A binder for this site on DNA polymerase III subunit delta, from Betaproteobacteria, has to cover exposed leucines and prolines while accommodating the charged side chains, amides and backbone groups between them. Burying a nonpolar patch is generally favorable, but stripping water from its polar neighbors is costly unless they find new partners.

The target sequence is: MQVRAGELDAQLKKSLLPAYAIHGDEPLLAMEAADAVRGAARRGGFTEREVLEPGRGFDWSEFTHATGSLSLFAAKKIVELRLPTGKPGPQGSAAIAAYCERPSEEQLLLVTLPRLDRTGQGSAWFNALARLGAVVDVWPLDRSRLPAWLGERLARQKQRAPREVLEFLTERVEGNLLAAHQELQKLALLAPEGELALDTVQDAVASVARYDP

The starting design, a 93-residue minibinder with three helices, is: DEDEEEDRRLRRQFEKYMEYERENFQILEEEYKKLRKSKGGSRDPDSPDFKEFRKKVLEFFREFKGSEKGEIALEYERRQRERARRLREEEEE

Predicted complex (target, then binder):
Amino acid sequence: MQVRAGELDAQLKKSLLPAYAIHGDEPLLAMEAADAVRGAARRGGFTEREVLEPGRGFDWSEFTHATGSLSLFAAKKIVELRLPTGKPGPQGSAAIAAYCERPSEEQLLLVTLPRLDRTGQGSAWFNALARLGAVVDVWPLDRSRLPAWLGERLARQKQRAPREVLEFLTERVEGNLLAAHQELQKLALLAPEGELALDTVQDAVASVARYDP
Amino acid sequence: DEDEEEDRRLRRQFEKYMEYERENFQILEEEYKKLRKSKGGSRDPDSPDFKEFRKKVLEFFREFKGSEKGEIALEYERRQRERARRLREEEEE
């Protein structure tokens, strides 16, 4: 199934799927999505974790072993597969597809990868992941989407902002989500809950308050 | 090949930064809760205690933007946005 980054938390509260593919190039959203899946898996009894990060010369029998072995203590396991290029190669493609045909109930497969092109998104192994579990798209936001994203994030910290505040923050961070995240953290600590006034926000996020006797 | 190795290195540094940030944010969050509690739930931005807390918060976030770790995290994010842009252009033609 397809799941948007903002919908992942709700999906995880409803059910824990056997596989998740964190698909895209927005590092903040990718890390948050992976953390959310790991947290839900741990609460679901997946207390062991094995991380595979294929590079040159990676032996895909390591993946087969990781997904084929059980803990002596009957602990369920997260198998985290990090695909930095999004291209597992012929052996990797076959290994992932084969696992998806016969998944283990004792394992959750977490795959992290960059955004694939159209051919990659049509691949058998990627579609097998989507059929078994969820693909979570973590793509960069267009700048036009940033005010709404900021409003949603402020709501999580019990804050509300009028349009002029959201526009100010959007201009300040210039579309960079990591920068936006940091401004939100400052506001969580330095501004009151509830409706935020522009001058309050400007004071809380001042860039030159380094030393003021 | 070397680009793949460098990208993997930058990603690991980005992840280390985000863990560091999360841990320090939790510490600052606990300090804020204690400060609010000692003020009866009140927040006064002009009080000496809140001014001192504000200085701590701003210093922490300033360290990121002026640090090697911060520049590496921003470089990784820039590379990922550029990759996404190239893929969109290829798909349009």

All structures and effects described here come from computational prediction and assessment of the interface, not from measurement. Each variant is built on, and compared with, the best design so far, called the template. Edits always refer to binder residues.

The first variant, R8M+F14Y+P45Y+A84H, is predicted to boost binding. In helix 1, M8 gives up a salt bridge to target E53 and rests against target P84, while Y14 stays on target P27 and adds a hydrogen bond to the backbone of target L28. Loop residue Y45 reaches target L190, A191 and P192, where proline had no lasting contact. In helix 3, H84 keeps alanine's contacts with target D25 and P140, and also meets W139 and hydrogen-bonds to R115. Broader coverage plausibly explains the gain, though no edit can be singled out. This variant becomes the template.

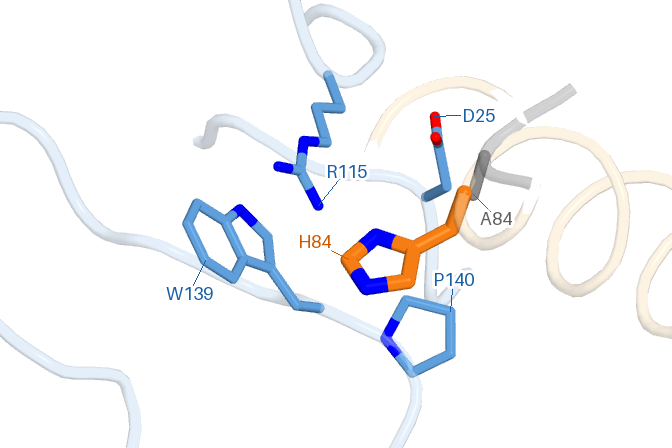
A84H beside target D25, R115, W139 and P140, with the old side chain gray, the new one orange and target residues blue. In every panel, a dashed line is a polar contact in that particular model; the text goes by what most predictions agree on, which may be fewer bonds.

With R22I+L28I+L74E, predicted affinity is lower. I22 trades a salt bridge to target D35 for packing against target M31 and H181, I28 only grazes target L189, and E74 finds no stable partner. The binder also shifts, and its Y14 loses its hold on target P27 and L28. The missing ion pair or the new carboxylate could be responsible. The template is kept.

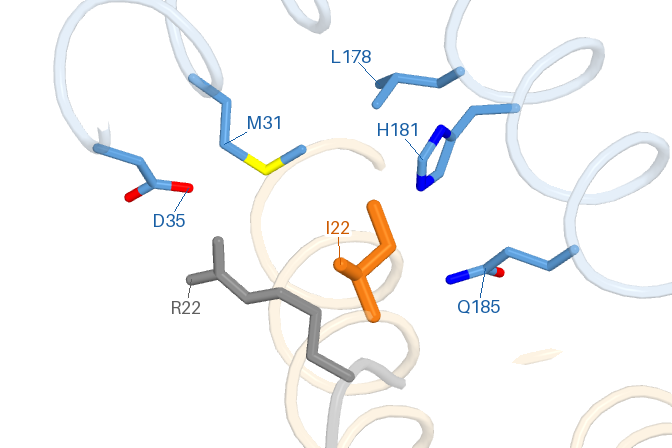
R22I with target M31, D35 and H181.

Y32F+Y45F+E91L is predicted to be neutral. Both phenylalanines preserve the tyrosines' packing along target L189 to P192, suggesting that the hydroxyls are dispensable. L91 still touches target R118 but cannot form glutamate's salt bridge to target R115. None of these edits is retained.

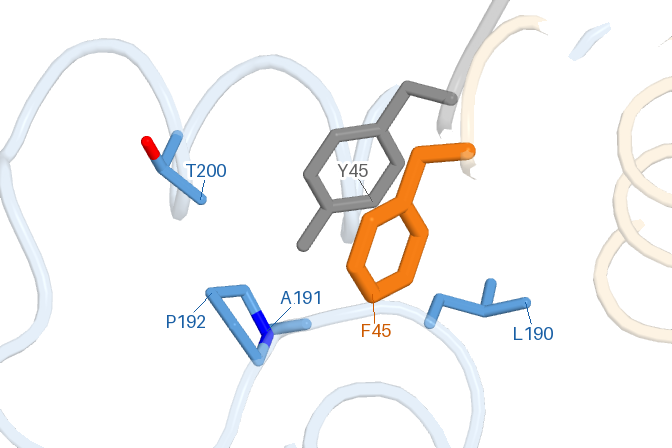
Y45F with target L190, A191 and P192.

Y45F+R54K+L87G leaves predicted affinity about the same, so the template stands. F45 slips off target L190, K54 loses arginine's hydrogen bond to the backbone of target D203, and G87 has no side chain to lay against target R115 and D117. The contacts do not explain why these losses cost so little.

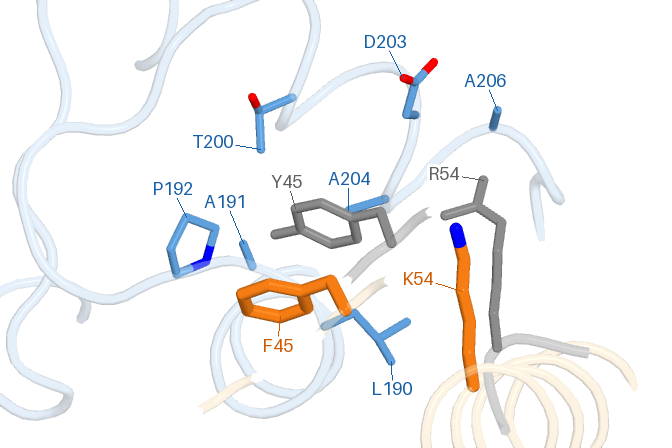
Y45F+R54K with target L190, A191, P192 and D203.

For Y32K+E77V+Q80M, predicted affinity is higher. K32, in helix 1, still lies against target L189 and now hydrogen-bonds to the backbone of target A188 and L189, near a helix end where carbonyls suit an ammonium group. In helix 3, V77 gives up glutamate's backbone hydrogen bonds but stays on target L178 and removes a negative charge near target E26. M80 covers target D25 and P27, as glutamine did. Better electrostatics may contribute at both 32 and 77, and all three edits enter the template.

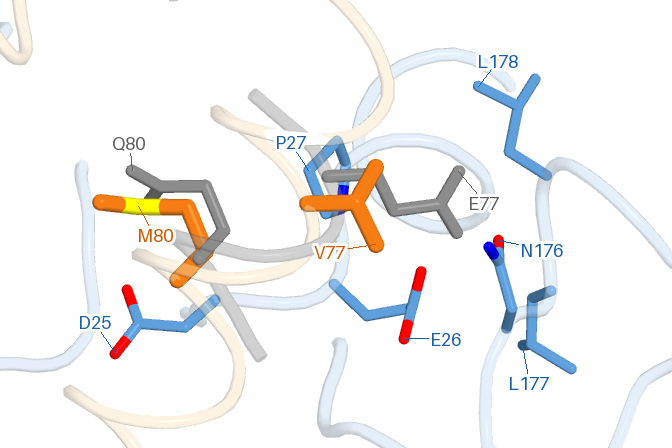
E77V+Q80M with target D25, E26, P27 and L178.

V57L+L58Q+R83I+H84F is predicted to be strongly deleterious and is discarded. No reliable bound arrangement emerges, so only the old contacts offer clues. In the template, V57 and L58 of helix 2 sit against target L190, R83 forms a salt bridge with target D25, and both R83 and H84 hydrogen-bond to target R115. The edits probably disturb a nonpolar patch and a polar network at once.

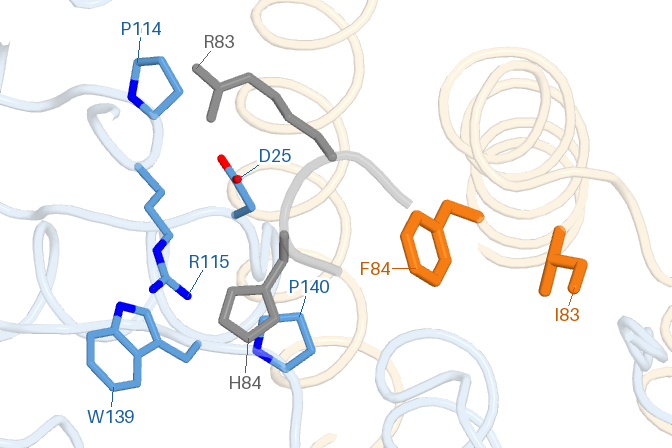
R83I+H84F, overlaid on the template's pose, with target D25, P114, R115, W139 and P140.

R11Q+R12A+Y45W has little effect on predicted binding and is not carried forward. Replacing the arginines removes a hydrogen bond to target T112 and a salt bridge to target E53. W45 covers the same target residues as tyrosine, so the larger ring finds no new partner.

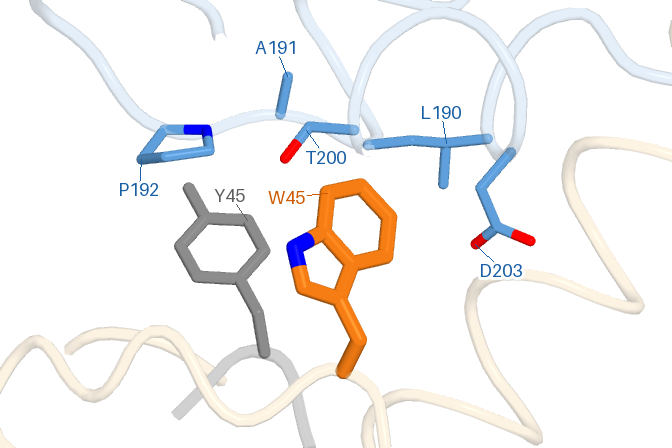
Y45W with target L190, A191 and P192.

The single edit L74Q is predicted to be beneficial. Leucine at this helix 3 position merely brushes target N176 and L178, whereas glutamine hydrogen-bonds to the first and packs against the second. A neutral amide seems well suited to this border between polar and nonpolar surface. The similarly shaped but charged glutamate made no lasting contact here, although it came with other edits on an earlier template. Q74 joins the template.

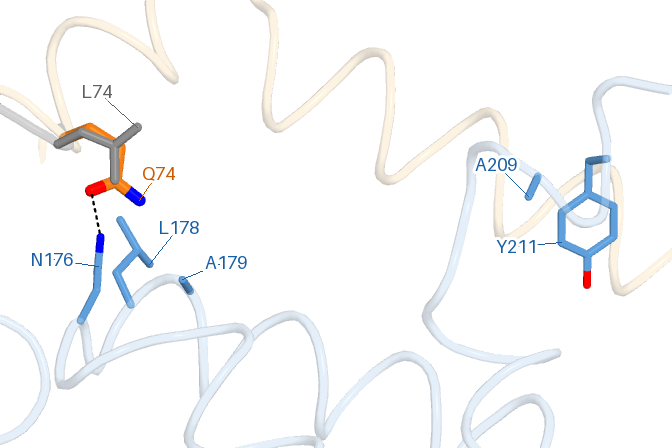
L74Q with target N176 and L178.

Predicted affinity holds steady with R62H. Histidine touches target V208 from helix 2, where arginine had no consistent partner, but the added contact brings no clear advantage and the template keeps R62.

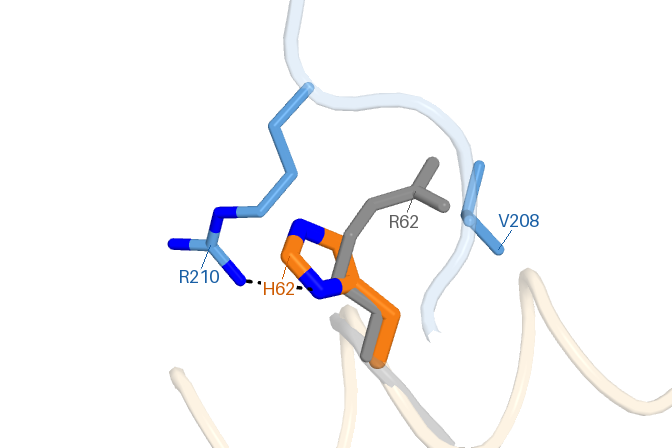
R62H with target V208 and R210.

L28I, on its own, is predicted to be neutral and is not adopted. Either isomer packs against target L189, which suggests that this edit was not the main liability in R22I+L28I+L74E.

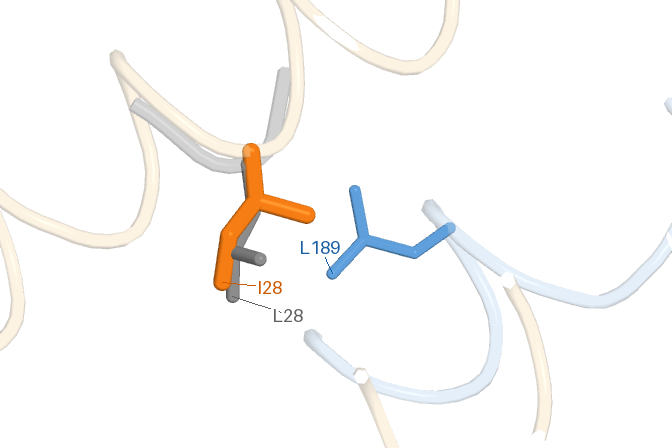
L28I with target L189.

E59K makes no appreciable difference to predicted binding. Neither side chain engages the target from this helix 2 position, which probably explains why charge reversal is tolerated. E59 stays.

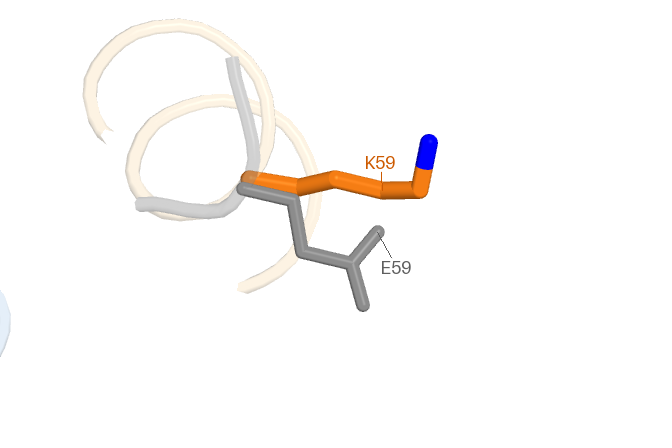
E59K, with no target residue near enough to draw.

Y14I+K32M+H84M+R88Y is predicted to diminish binding. Every edit removes a polar interaction: I14 and M32 lose their hydrogen bonds to the target backbone, M84 loses the one to target R115 along with contact to D25 and W139, and Y88 abandons a salt bridge to target D142. Nonpolar packing persists at 14, 32 and 84 but apparently cannot compensate. The individual costs are unknown, and the template is unchanged.

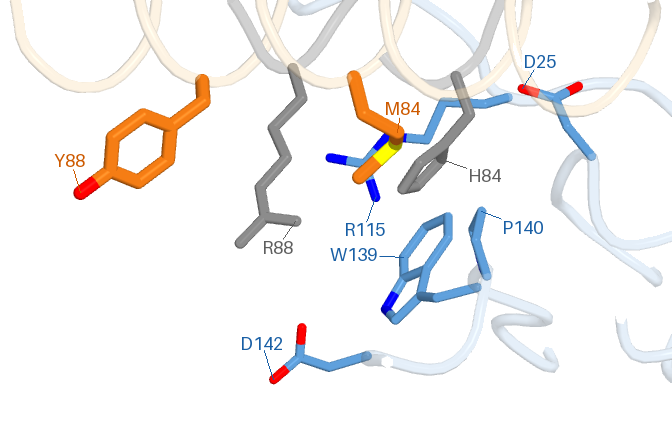
H84M+R88Y with target D25, R115, W139, P140 and D142.

With E91D, predicted affinity is essentially level. The shorter acid preserves the salt bridge to target R115 while losing hydrogen bonds to target R118 and Q121, which therefore seem to matter little. The template retains glutamate.

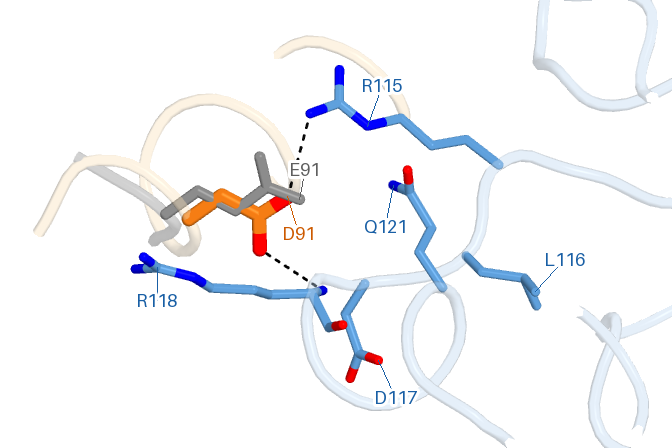
E91D with target R115, R118 and Q121.

R62H+R88E+E91D is predicted to neither boost nor diminish binding, and is set aside. Position 88 switches its salt bridge from target D142 to target R115, so either charge can find a partner there. D91 also pairs with target R115, and H62 makes no persistent contact this time.

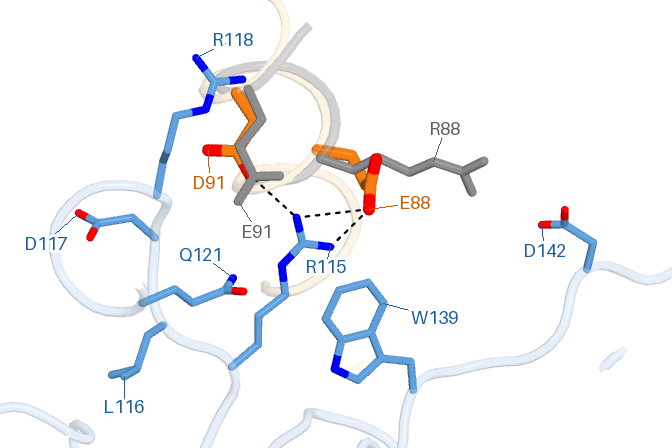
R88E+E91D with target R115, R118 and D142.

E15R+L28F+Y76W is predicted to be neutral, leaving the template in place. R15 turns a salt bridge with target R82 into a meeting of like charges, though the two arginines do pack together. F28 and W76 maintain the contacts with target L189 and P27, respectively. Whether the larger rings offset some repulsion is unclear.

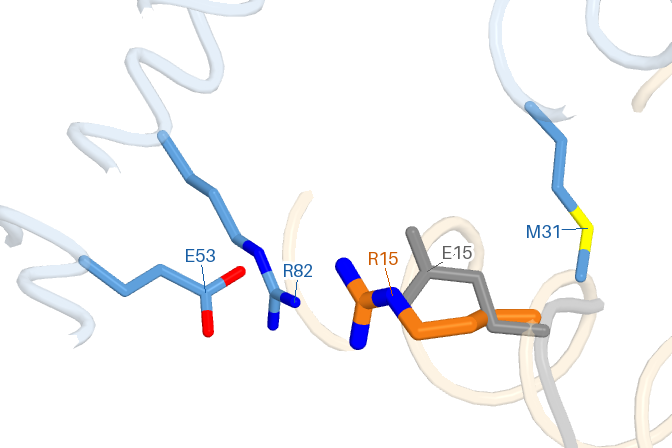
E15R with target M31, E53 and R82.

The best design overall carries R8M+F14Y+Y32K+P45Y+L74Q+E77V+Q80M+A84H. Its interface is modelled with confidence, and its predicted affinity is far higher than that of the starting design.

Its sequence is: DEDEEEDMRLRRQYEKYMEYERENFQILEEEKKKLRKSKGGSRDYDSPDFKEFRKKVLEFFREFKGSEKGEIAQEYVRRMRERHRRLREEEEE

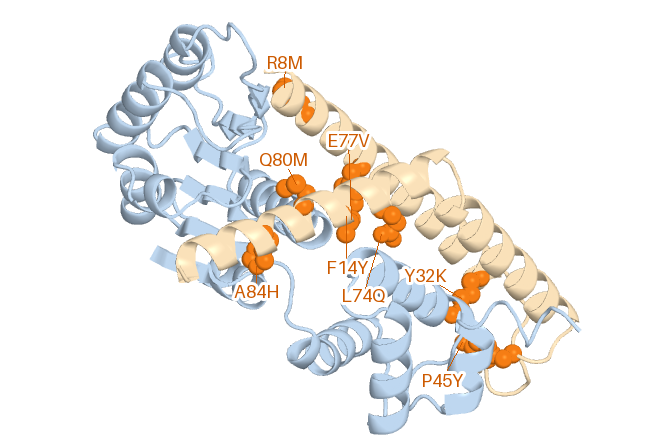
The final complex, with the target pale blue, the binder pale orange and side chains that differ from the start as orange spheres.

The predictions favor a binder that covers this target's nonpolar patches and hydrogen-bonds along their edges. Binder F25, L28, F53, V57 and L58 supply hydrophobic cover for target L189 and L190, extended by an aromatic residue at 45, where tyrosine, phenylalanine and tryptophan all appear acceptable. Uncharged side chains at 18, 77 and 80 cover target L178 and P27.

Among polar contacts, the clearest preference is for glutamine at 74, facing target N176. Evidence from combined edits also favors tyrosine at 14 and lysine at 32 to engage the target backbone, arginine at 22 opposite target D35, and arginine at 83 with histidine at 84 beside target D25 and R115. Positions 59, 62 and 91 are more permissive. The predictions argue against replacing several hydrogen-bonding side chains with nonpolar ones and, more tentatively, against acids at 74 or 77 and changes to the hydrophobic pair at 57 and 58.